A tyrosine sits at one end of this binding site, on a helix just beyond an exposed β-strand. It belongs to the target, a response regulator transcription factor from Vibrio.

Target sequence: MDEIAVVLIGYDYINDQLYNHLLSAMTLNLNLVIYNVPLDLCTEEIAPWVCLKGILYEDAPVEHLIRCVESVANGNLWLPRELMASMLNQLKPYALSSQHGLEELTKREKQILDRLVCGRSNLQIANELFVAESTVKTHIYKLYKKINVNCRREAIRFVRQHGDVEVQL

Starting minibinder: MEDVEELYLASGNSELAEILSEIYSELSDIPNVIVIFFSDEGYHLYRKKGSSGERAKELLELARDLIEARREEN

This is the structural model for those sequences.
């Protein structure tokens, strides 16, 4: 079982190259806390930091650092409200598209996606669902937009990664 | 196995040494966590005794990369 990793980095330690290394390490599921943050820091500078879970100002007492680590380890944030609002505003477009991907599909779109995964052609899908092939193409365009893919291969890969497909025999 | 690795600390700051000692005492009560601190002087990693070590290895590799990245800028 993996331990919950909390990484505390001093604000003055961070530079552009270090931040680029943190970005490439995001797959490690790190919980980033920046400490010794100047009281006058402009929050817009750090709001894009995806893995940022907490900040501790330069005057923070040790009790706050300990509670910050405990809170972040439990899946919470230790951030000023204004910074959290900035981060949410920057994330809203991505969250809306990914949160509603597979679950946004209509019943018809799911029927079509299931058959795509099974290797059916558009014509075969049309025959099985008793619709025109042009109708199938329209539904495929809509479902690709909803799950944010550009082609059949990507759609199949998306389903194999994120959902199960049930096939009626 | 509990391992505390200290590459470098700001040795002239007794307040920092007291803070780290207090932090480690309190961290023993937080279950299933590994913590690494980075500063100008290096890093300090805390992990609980008997943990798998896989996460610690990942964090130590990250520490090496971050230290080298900072040196290359300077």
């Amino acid at each position: 079982m993996d331990e919950i990793a909390v990484v505390l980095i001093g604000y003055d330690y961070i530079n552009d190259q270090l931040y680029n290394h943190l970005l490439s390490a995001m797959t490690l599921n790190l919980n980033l806390v920046i400490y010794n943050v100047p009281l006058d820091l402009c929050t817009e500078e750090i709001a894009p930091w995806v893995c940022l879970k907490g900040i501790l100002y330069e005057d923070a007492p040790v009790e706050h650092l300990i509670r910050c680590v405990e809170s972040v380890a439990n899946g919470n944030l230790w951030l000023p409200r204004e910074l959290m609002a900035s981060m949410l505003n920057q994330l809203k477009p991505y969250a809306l598209s990914s949160q509603h991907g597979l679950e946004e599909l209509t019943k018809r779109e799911k029927q079509i996606l299931d058959r795509l995964v099974c290797g059916r052609s558009n014509l075969q899908i049309a025959n099985e669902l008793f619709v025109a092939e042009s109708t199938v193409k329209t539904h495929i365009y809509k479902l690709y937009k909803k799950i944010n893919v550009n082609c059949r291969r990507e759609a199949i890969r998306f389903v194999r990664q994120h959902g199960d497909v049930e096939v009626q025999l | 196995m509990e391992d505390v690795e200290e590459l470098y600390l700001a040795s002239g700051n007794s307040e920092l040494a007291e803070i780290l000692s207090e932090i480690y005492s309190e961290l023993s009560d937080i279950p299933n966590v590994i913590v690494i601190f980075f500063s100008d002087e290096g890093y300090h990693l805390y992990r609980k005794k008997g943990s798998s070590g896989e996460r610690a290895k990942e964090l130590l590799e990250l520490a090496r990369d971050l230290i080298e990245a900072r040196r290359e800028e300077n």

The binder lays its second strand along target residues Ile4 to Gly10, with a helix on either side, and its second helix reaches the tyrosine, target Tyr13. All structures and binding outcomes here are computed predictions, not measurements. Each mutant is made from, and compared with, the best design so far, and substitutions are always in the binder.

## Mutant 1: Glu58Gln

Glu58, in the binder's second helix, rests against target Leu28. Is Glu58Gln beneficial, detrimental or neutral?

Beneficial, the prediction says. Gln58 still touches target Leu28, and binder Leu62 and Leu66 now meet target Leu22. A neutral amide may suit this nonpolar neighbour better than a charge does. Gln58 is carried forward.

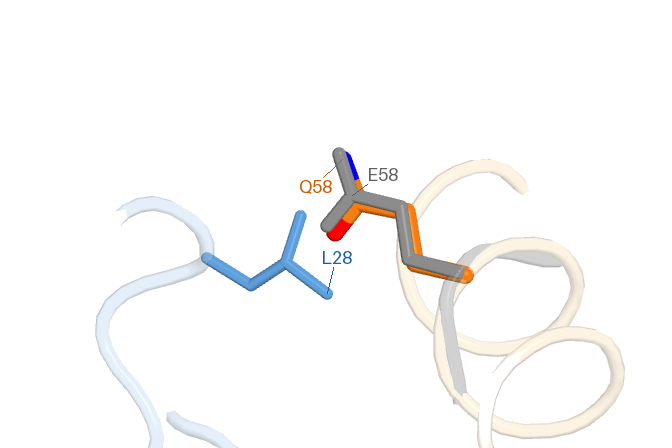
Glu58Gln beside target Leu28, with the old side chain gray, the new one orange and target residues blue. In every panel, a dashed line is a polar contact in that particular model; the text goes by what most predictions agree on, which may be fewer bonds.

## Mutant 2: Asn32Ser/Ile67Tyr/Arg70Tyr

The binder's loop residue Asn32 hydrogen-bonds to the backbone of target Asp2 and Ile4. In the second helix, Ile67 grazes target Tyr13, while Arg70 lies against target Tyr13 and Leu18. Is binding gained or reduced?

Predicted binding is greatly reduced. Ser32 loses the bond to target Asp2, Tyr67 makes no lasting contact, and Tyr70 keeps only target Tyr13. No single substitution can be blamed from this mutant.

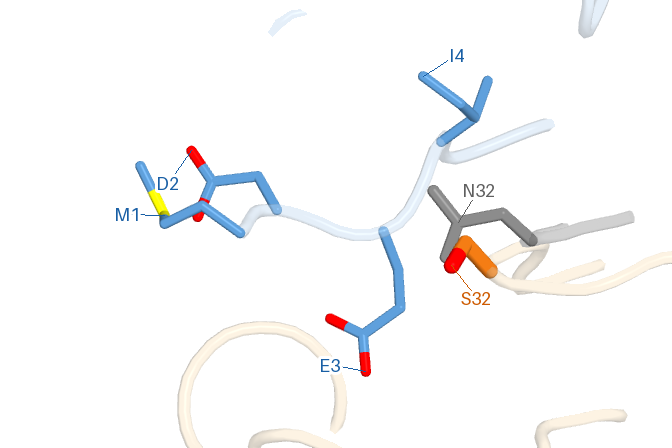
Asn32Ser near target Asp2, Glu3 and Ile4.

## Mutant 3: Ile36Ala/Gln58Glu/Arg70Tyr

Binder Ile36, in the pairing strand, covers target Val7 and bonds backbone to backbone with target Val6 and Leu8. Gln58 touches target Leu28, and Arg70 target Tyr13 and Leu18. Is this mutant an upgrade?

No, a large predicted downgrade. Ala36 keeps its backbone bonds but loses target Val7, Tyr70 loses target Leu18, and Glu58 reverses the earlier improvement. Any of these could contribute.

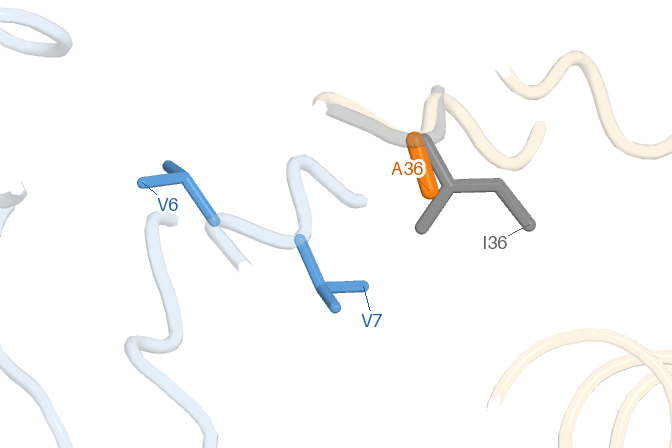
Ile36Ala beside target Val6 and Val7.

## Mutant 4: Leu62Phe/Arg70Tyr/Arg71Lys

Along the binder's second helix, Leu62 meets target Leu22, Arg70 meets target Tyr13 and Leu18, and Arg71 has no regular partner. Does this mutant gain or lose affinity?

It loses a great deal of predicted affinity. Phe62 shifts to target Ala25, Leu28 and Leu30, Tyr70 again loses target Leu18, and Lys71 stays unengaged. The recurring Arg70Tyr is a suspect, but it is not isolated here.

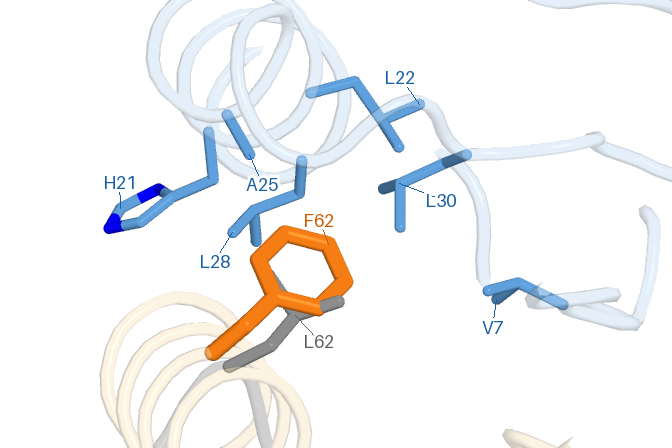
Leu62Phe among target Leu22, Ala25, Leu28 and Leu30.

## Mutant 5: Asn32Phe/Phe38Thr/Gln58Phe

Binder Phe38 nestles among target Val7, Ile9 and Tyr13, and its backbone bonds to target Leu8, Gly10 and Tyr35. Asn32 bonds to target Asp2 and Ile4, and Gln58 touches target Leu28. For binding, is this an upgrade or a downgrade?

A severe predicted downgrade. The binder cannot be placed reliably, so there are no contacts to read. Losing the ring at position 38 is plausibly costly, but its effect cannot be separated from the others.

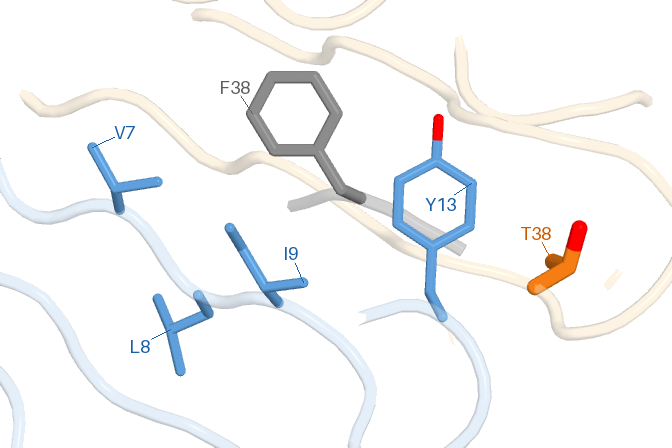
Phe38Thr, laid onto the earlier design's pose, with target Val7, Leu8, Ile9 and Tyr13.

## Mutant 6: Ile36Ala

Binder Ile36, which covers target Val7, now changes alone. Would you call the substitution beneficial, detrimental or neutral?

Strongly detrimental in the model. The backbone bonds survive, but Ala36 cannot reach target Val7. Strand pairing apparently needs side-chain packing too, and alanine also favors strands less than isoleucine does.

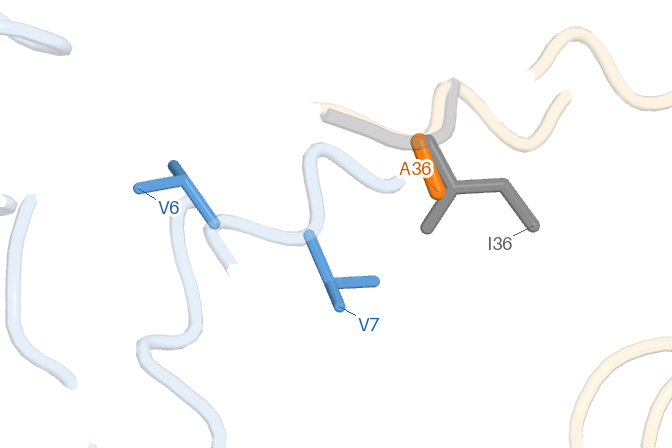
Ile36Ala opposite target Val6 and Val7.

## Mutant 7: Ile34Arg

In the same binder strand, Ile34 touches target Glu3 and Ala5 and pairs with target Ile4 and Val6. Is binding gained or reduced with Ile34Arg?

Sharply reduced, as modelled. Arg34 keeps the pairing and forms a salt bridge with target Glu3, but leaves target Ala5. The charge pair seems a poor exchange for snug nonpolar packing.

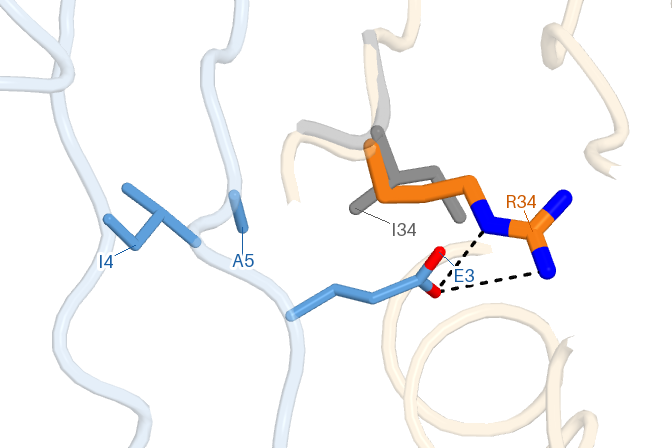
Ile34Arg with target Glu3, Ile4 and Ala5.

## Mutant 8: Ser51Ala

Ser51, in a binder loop, touches and hydrogen-bonds to target Glu3. Is Ser51Ala an upgrade?

No, a predicted downgrade. Ala51 only brushes target Glu3, and having no hydroxyl, it cannot make the bond. That probably explains the drop.

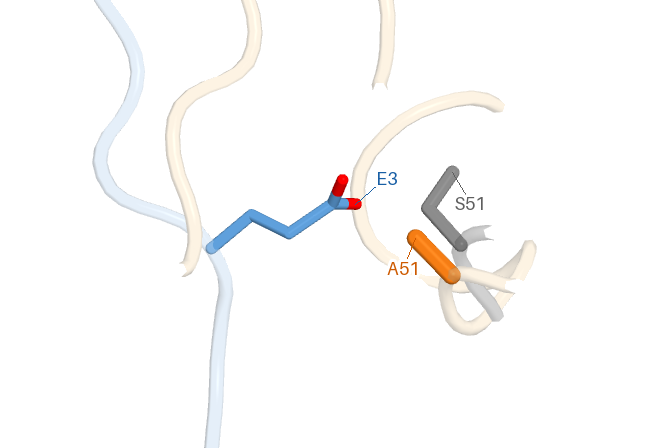
Ser51Ala next to target Glu3.

## Mutant 9: Glu26Phe

Glu26, in the binder's first helix, leans on target Ile66. Does Glu26Phe gain or lose affinity?

It is computed to lose affinity heavily. Phe26 still touches target Ile66, so the local contacts do not explain the result. Farther away, binder Glu73 loses a hydrogen bond to target Asn15.

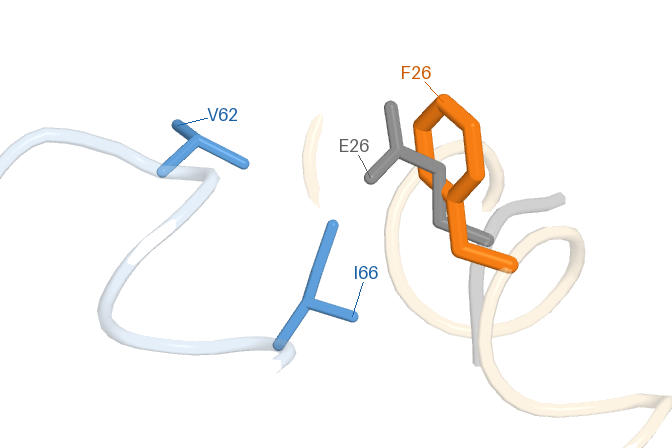
Glu26Phe near target Val62 and Ile66.

## Mutant 10: Ile67Asn

Ile67, in the binder's second helix, only skims target Tyr13. Is Ile67Asn an upgrade or a downgrade for binding?

A large downgrade, by prediction. Asn67 has no lasting target contact, but there was little to lose. Isoleucine may instead support the binder's own fold, a job for which polar, helix-weakening asparagine is ill suited.

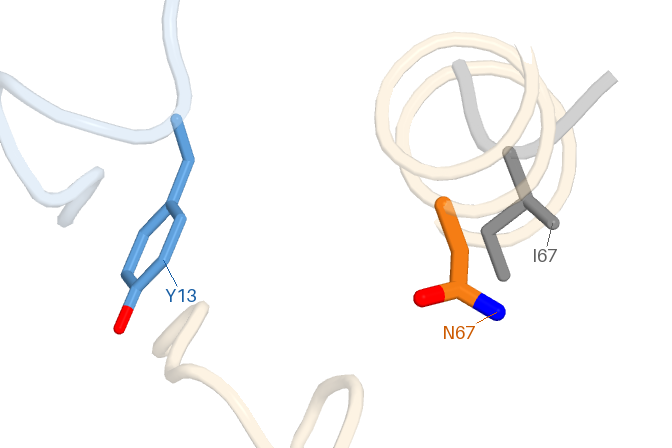
Ile67Asn near target Tyr13.

## Mutant 11: Ile30Val/Val33Phe/Leu66Phe

In the binder, loop residue Ile30 touches target Val69 and Glu70, strand residue Val33 lightly brushes target residues including Val6 and Val69, and helix residue Leu66 meets target Leu22. Is this set beneficial, detrimental or neutral?

Highly detrimental in the prediction, which yields no trustworthy arrangement of the complex. Two added rings might crowd the fold or the interface, but the cause is unresolved.

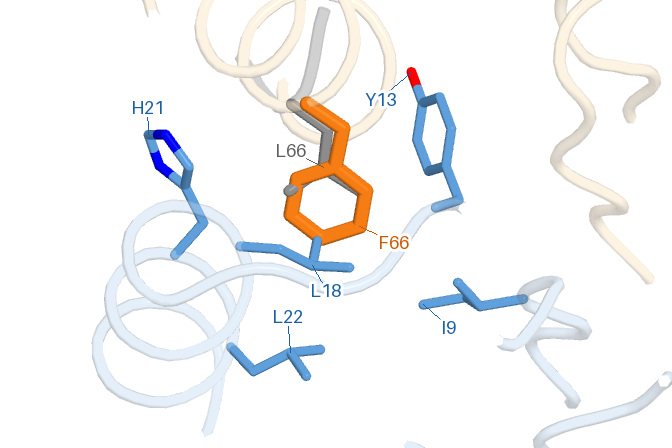
Leu66Phe with target Ile9, Tyr13, Leu18, His21 and Leu22.

## Mutant 12: Phe37Leu

Phe37, in the binder's pairing strand, sits against target Leu8. Is binding gained or reduced with Phe37Leu?

Modelled binding is reduced. Leu37 keeps target Leu8 and adds target Tyr35, while contacts shift along the binder's first helix and the following loop. The larger ring may fill this space better.

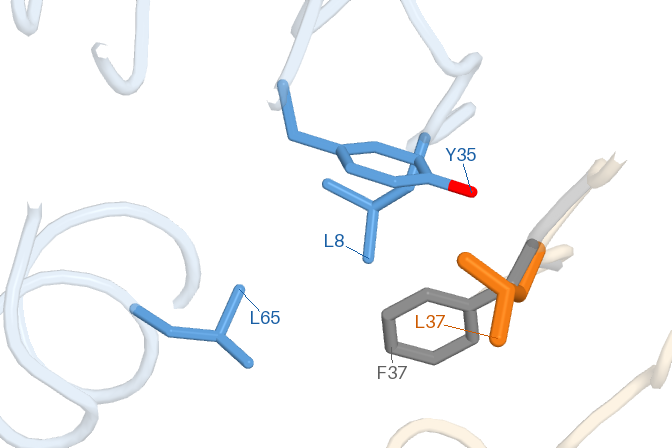
Phe37Leu among target Leu8, Tyr35 and Leu65.

## Mutant 13: Leu59Gln

Leu59 reaches from the binder's second helix to target Ala5. Is Leu59Gln an upgrade?

No, a steep predicted downgrade, and the binder's position becomes uncertain. The likely problem is a polar amide in a greasy spot where the helix meets the paired strands.

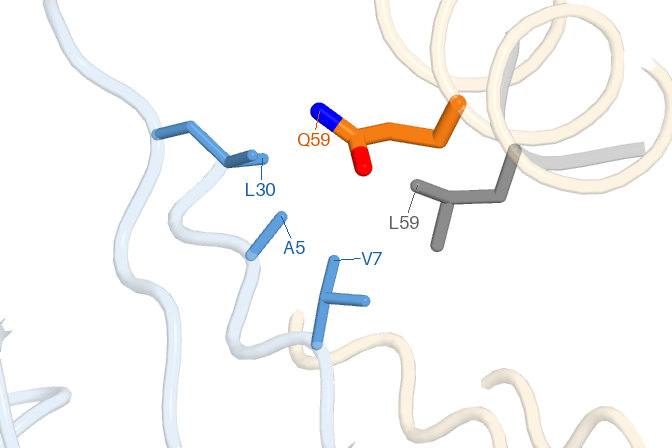
Leu59Gln with target Ala5, Val7 and Leu30.

## Mutant 14: Arg70Tyr

Binder Arg70, lying against target Tyr13 and Leu18, now changes alone. Does Arg70Tyr gain or lose affinity?

Expected affinity falls a long way. Tyr70 keeps target Tyr13 but loses target Leu18, perhaps because a rigid ring cannot follow arginine's long, flexible path. This substitution could account for mutants 2, 3 and 4, though that does not clear its companions.

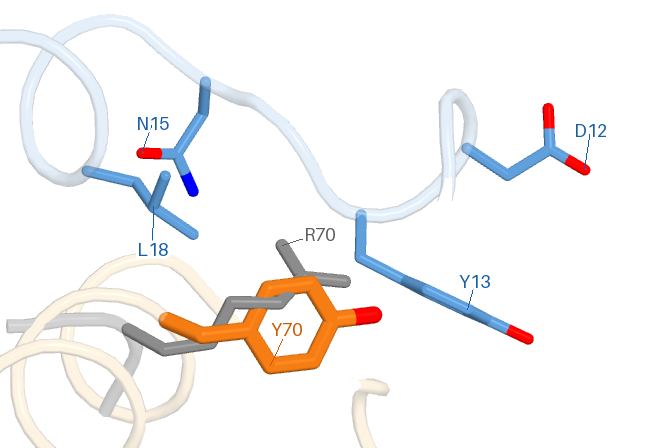
Arg70Tyr with target Asp12, Tyr13, Asn15 and Leu18.

## Mutant 15: Ile23Leu/Leu27Asp/Ile30Leu

In the binder's first helix and the following loop, Ile23 touches target Leu65, Leu27 target Ile66 and Val69, and Ile30 target Val69 and Glu70. For binding, is this an upgrade or a downgrade?

A major computed downgrade. Leu23 moves to target Val69, Asp27 disengages, and Leu30 keeps only target Glu70. A carboxylate facing a nonpolar patch is the likeliest cause, although it is not tested alone.

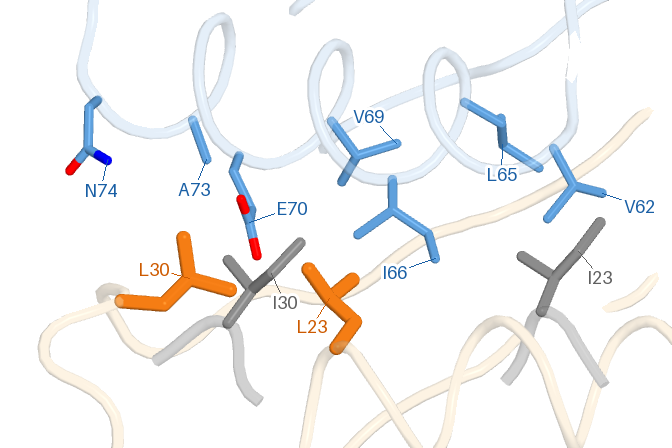
Ile23Leu and Ile30Leu along target Leu65, Ile66, Val69 and Glu70.

## Mutant 16: Glu26Arg/Glu41Asp/Ala69Ile

Binder Glu26 leans on target Ile66, loop residue Glu41 has no regular partner, and Ala69, in the second helix, touches target His21. Is this set beneficial, detrimental or neutral?

Beneficial, as predicted by the model. Arg26 keeps target Ile66 and adds a salt bridge with target Glu63, which neither glutamate nor phenylalanine can make. Ile69 spreads across target Gln17, Leu18 and His21, while Asp41 stays unengaged. Charge pairing and fuller packing may both help, but their shares are unknown. All three substitutions are carried forward.

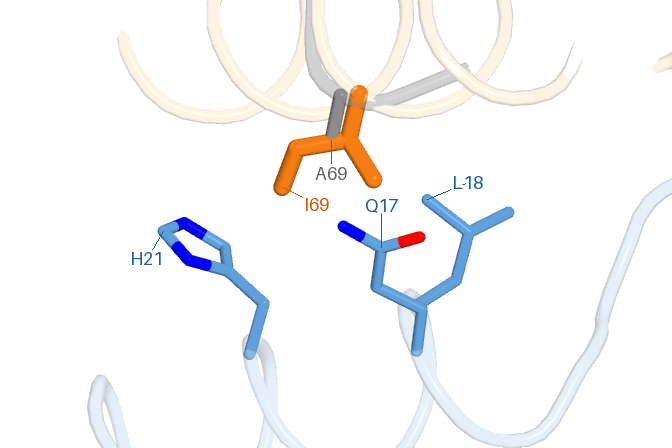
Ala69Ile with target Gln17, Leu18 and His21.

## Mutant 17: Ser39Glu

Ser39, in the loop after the binder's pairing strand, grazes target Tyr13 and Tyr35. Is binding gained or reduced with Ser39Glu?

Predicted binding is reduced. Glu39 grazes the same tyrosines, so the contacts offer no explanation.

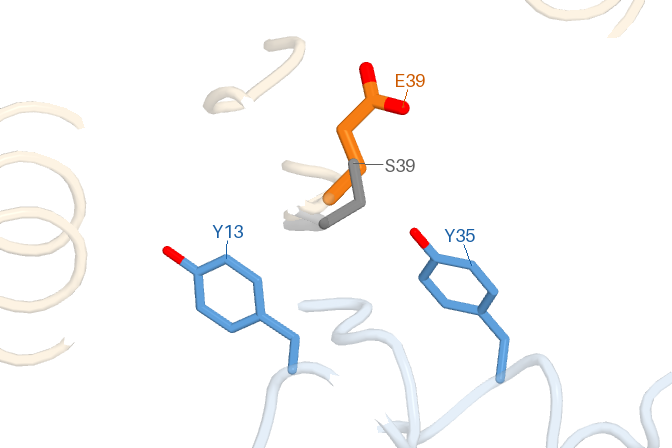
Ser39Glu near target Tyr13 and Tyr35.

## What this target wants

The best design overall is mutant 16, which carries Glu26Arg/Glu41Asp/Glu58Gln/Ala69Ile. It is predicted to bind far better than the start, with a confidently modelled interface.

Final sequence: MEDVEELYLASGNSELAEILSEIYSRLSDIPNVIVIFFSDDGYHLYRKKGSSGERAKQLLELARDLIEIRREEN

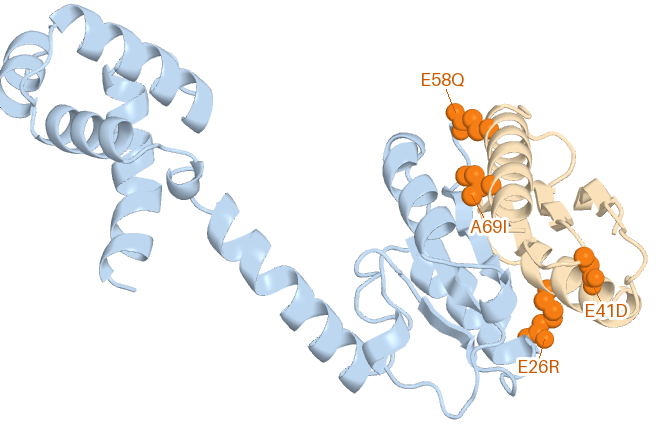
The final complex, with the target pale blue, the binder pale orange and side chains that differ from the start as orange spheres.

The predictions favor a binder strand paired with target Ile4 to Gly10 and lined with large nonpolar side chains: branched Ile34 and Ile36, aromatic Phe37 and probably Phe38. Around it, they favor nonpolar Leu59 and Ile67, a hydroxyl at position 51 for target Glu3, and neutral Gln58 beside target Leu28.

At the flanks, the favored design lays Arg70 against target Tyr13 and covers target Leu65, Ile66 and Val69 with aliphatic side chains at positions 23, 27 and 30. It also offers a positive charge at 26 to target Glu63 and nonpolar bulk at 69 to target Leu18 and His21, although these were tested only together.

The predictions argue against shrinking the strand's side chains, making its nonpolar packing or that of the helices polar, putting an aromatic ring at binder position 26 or 70, or placing glutamate at 39.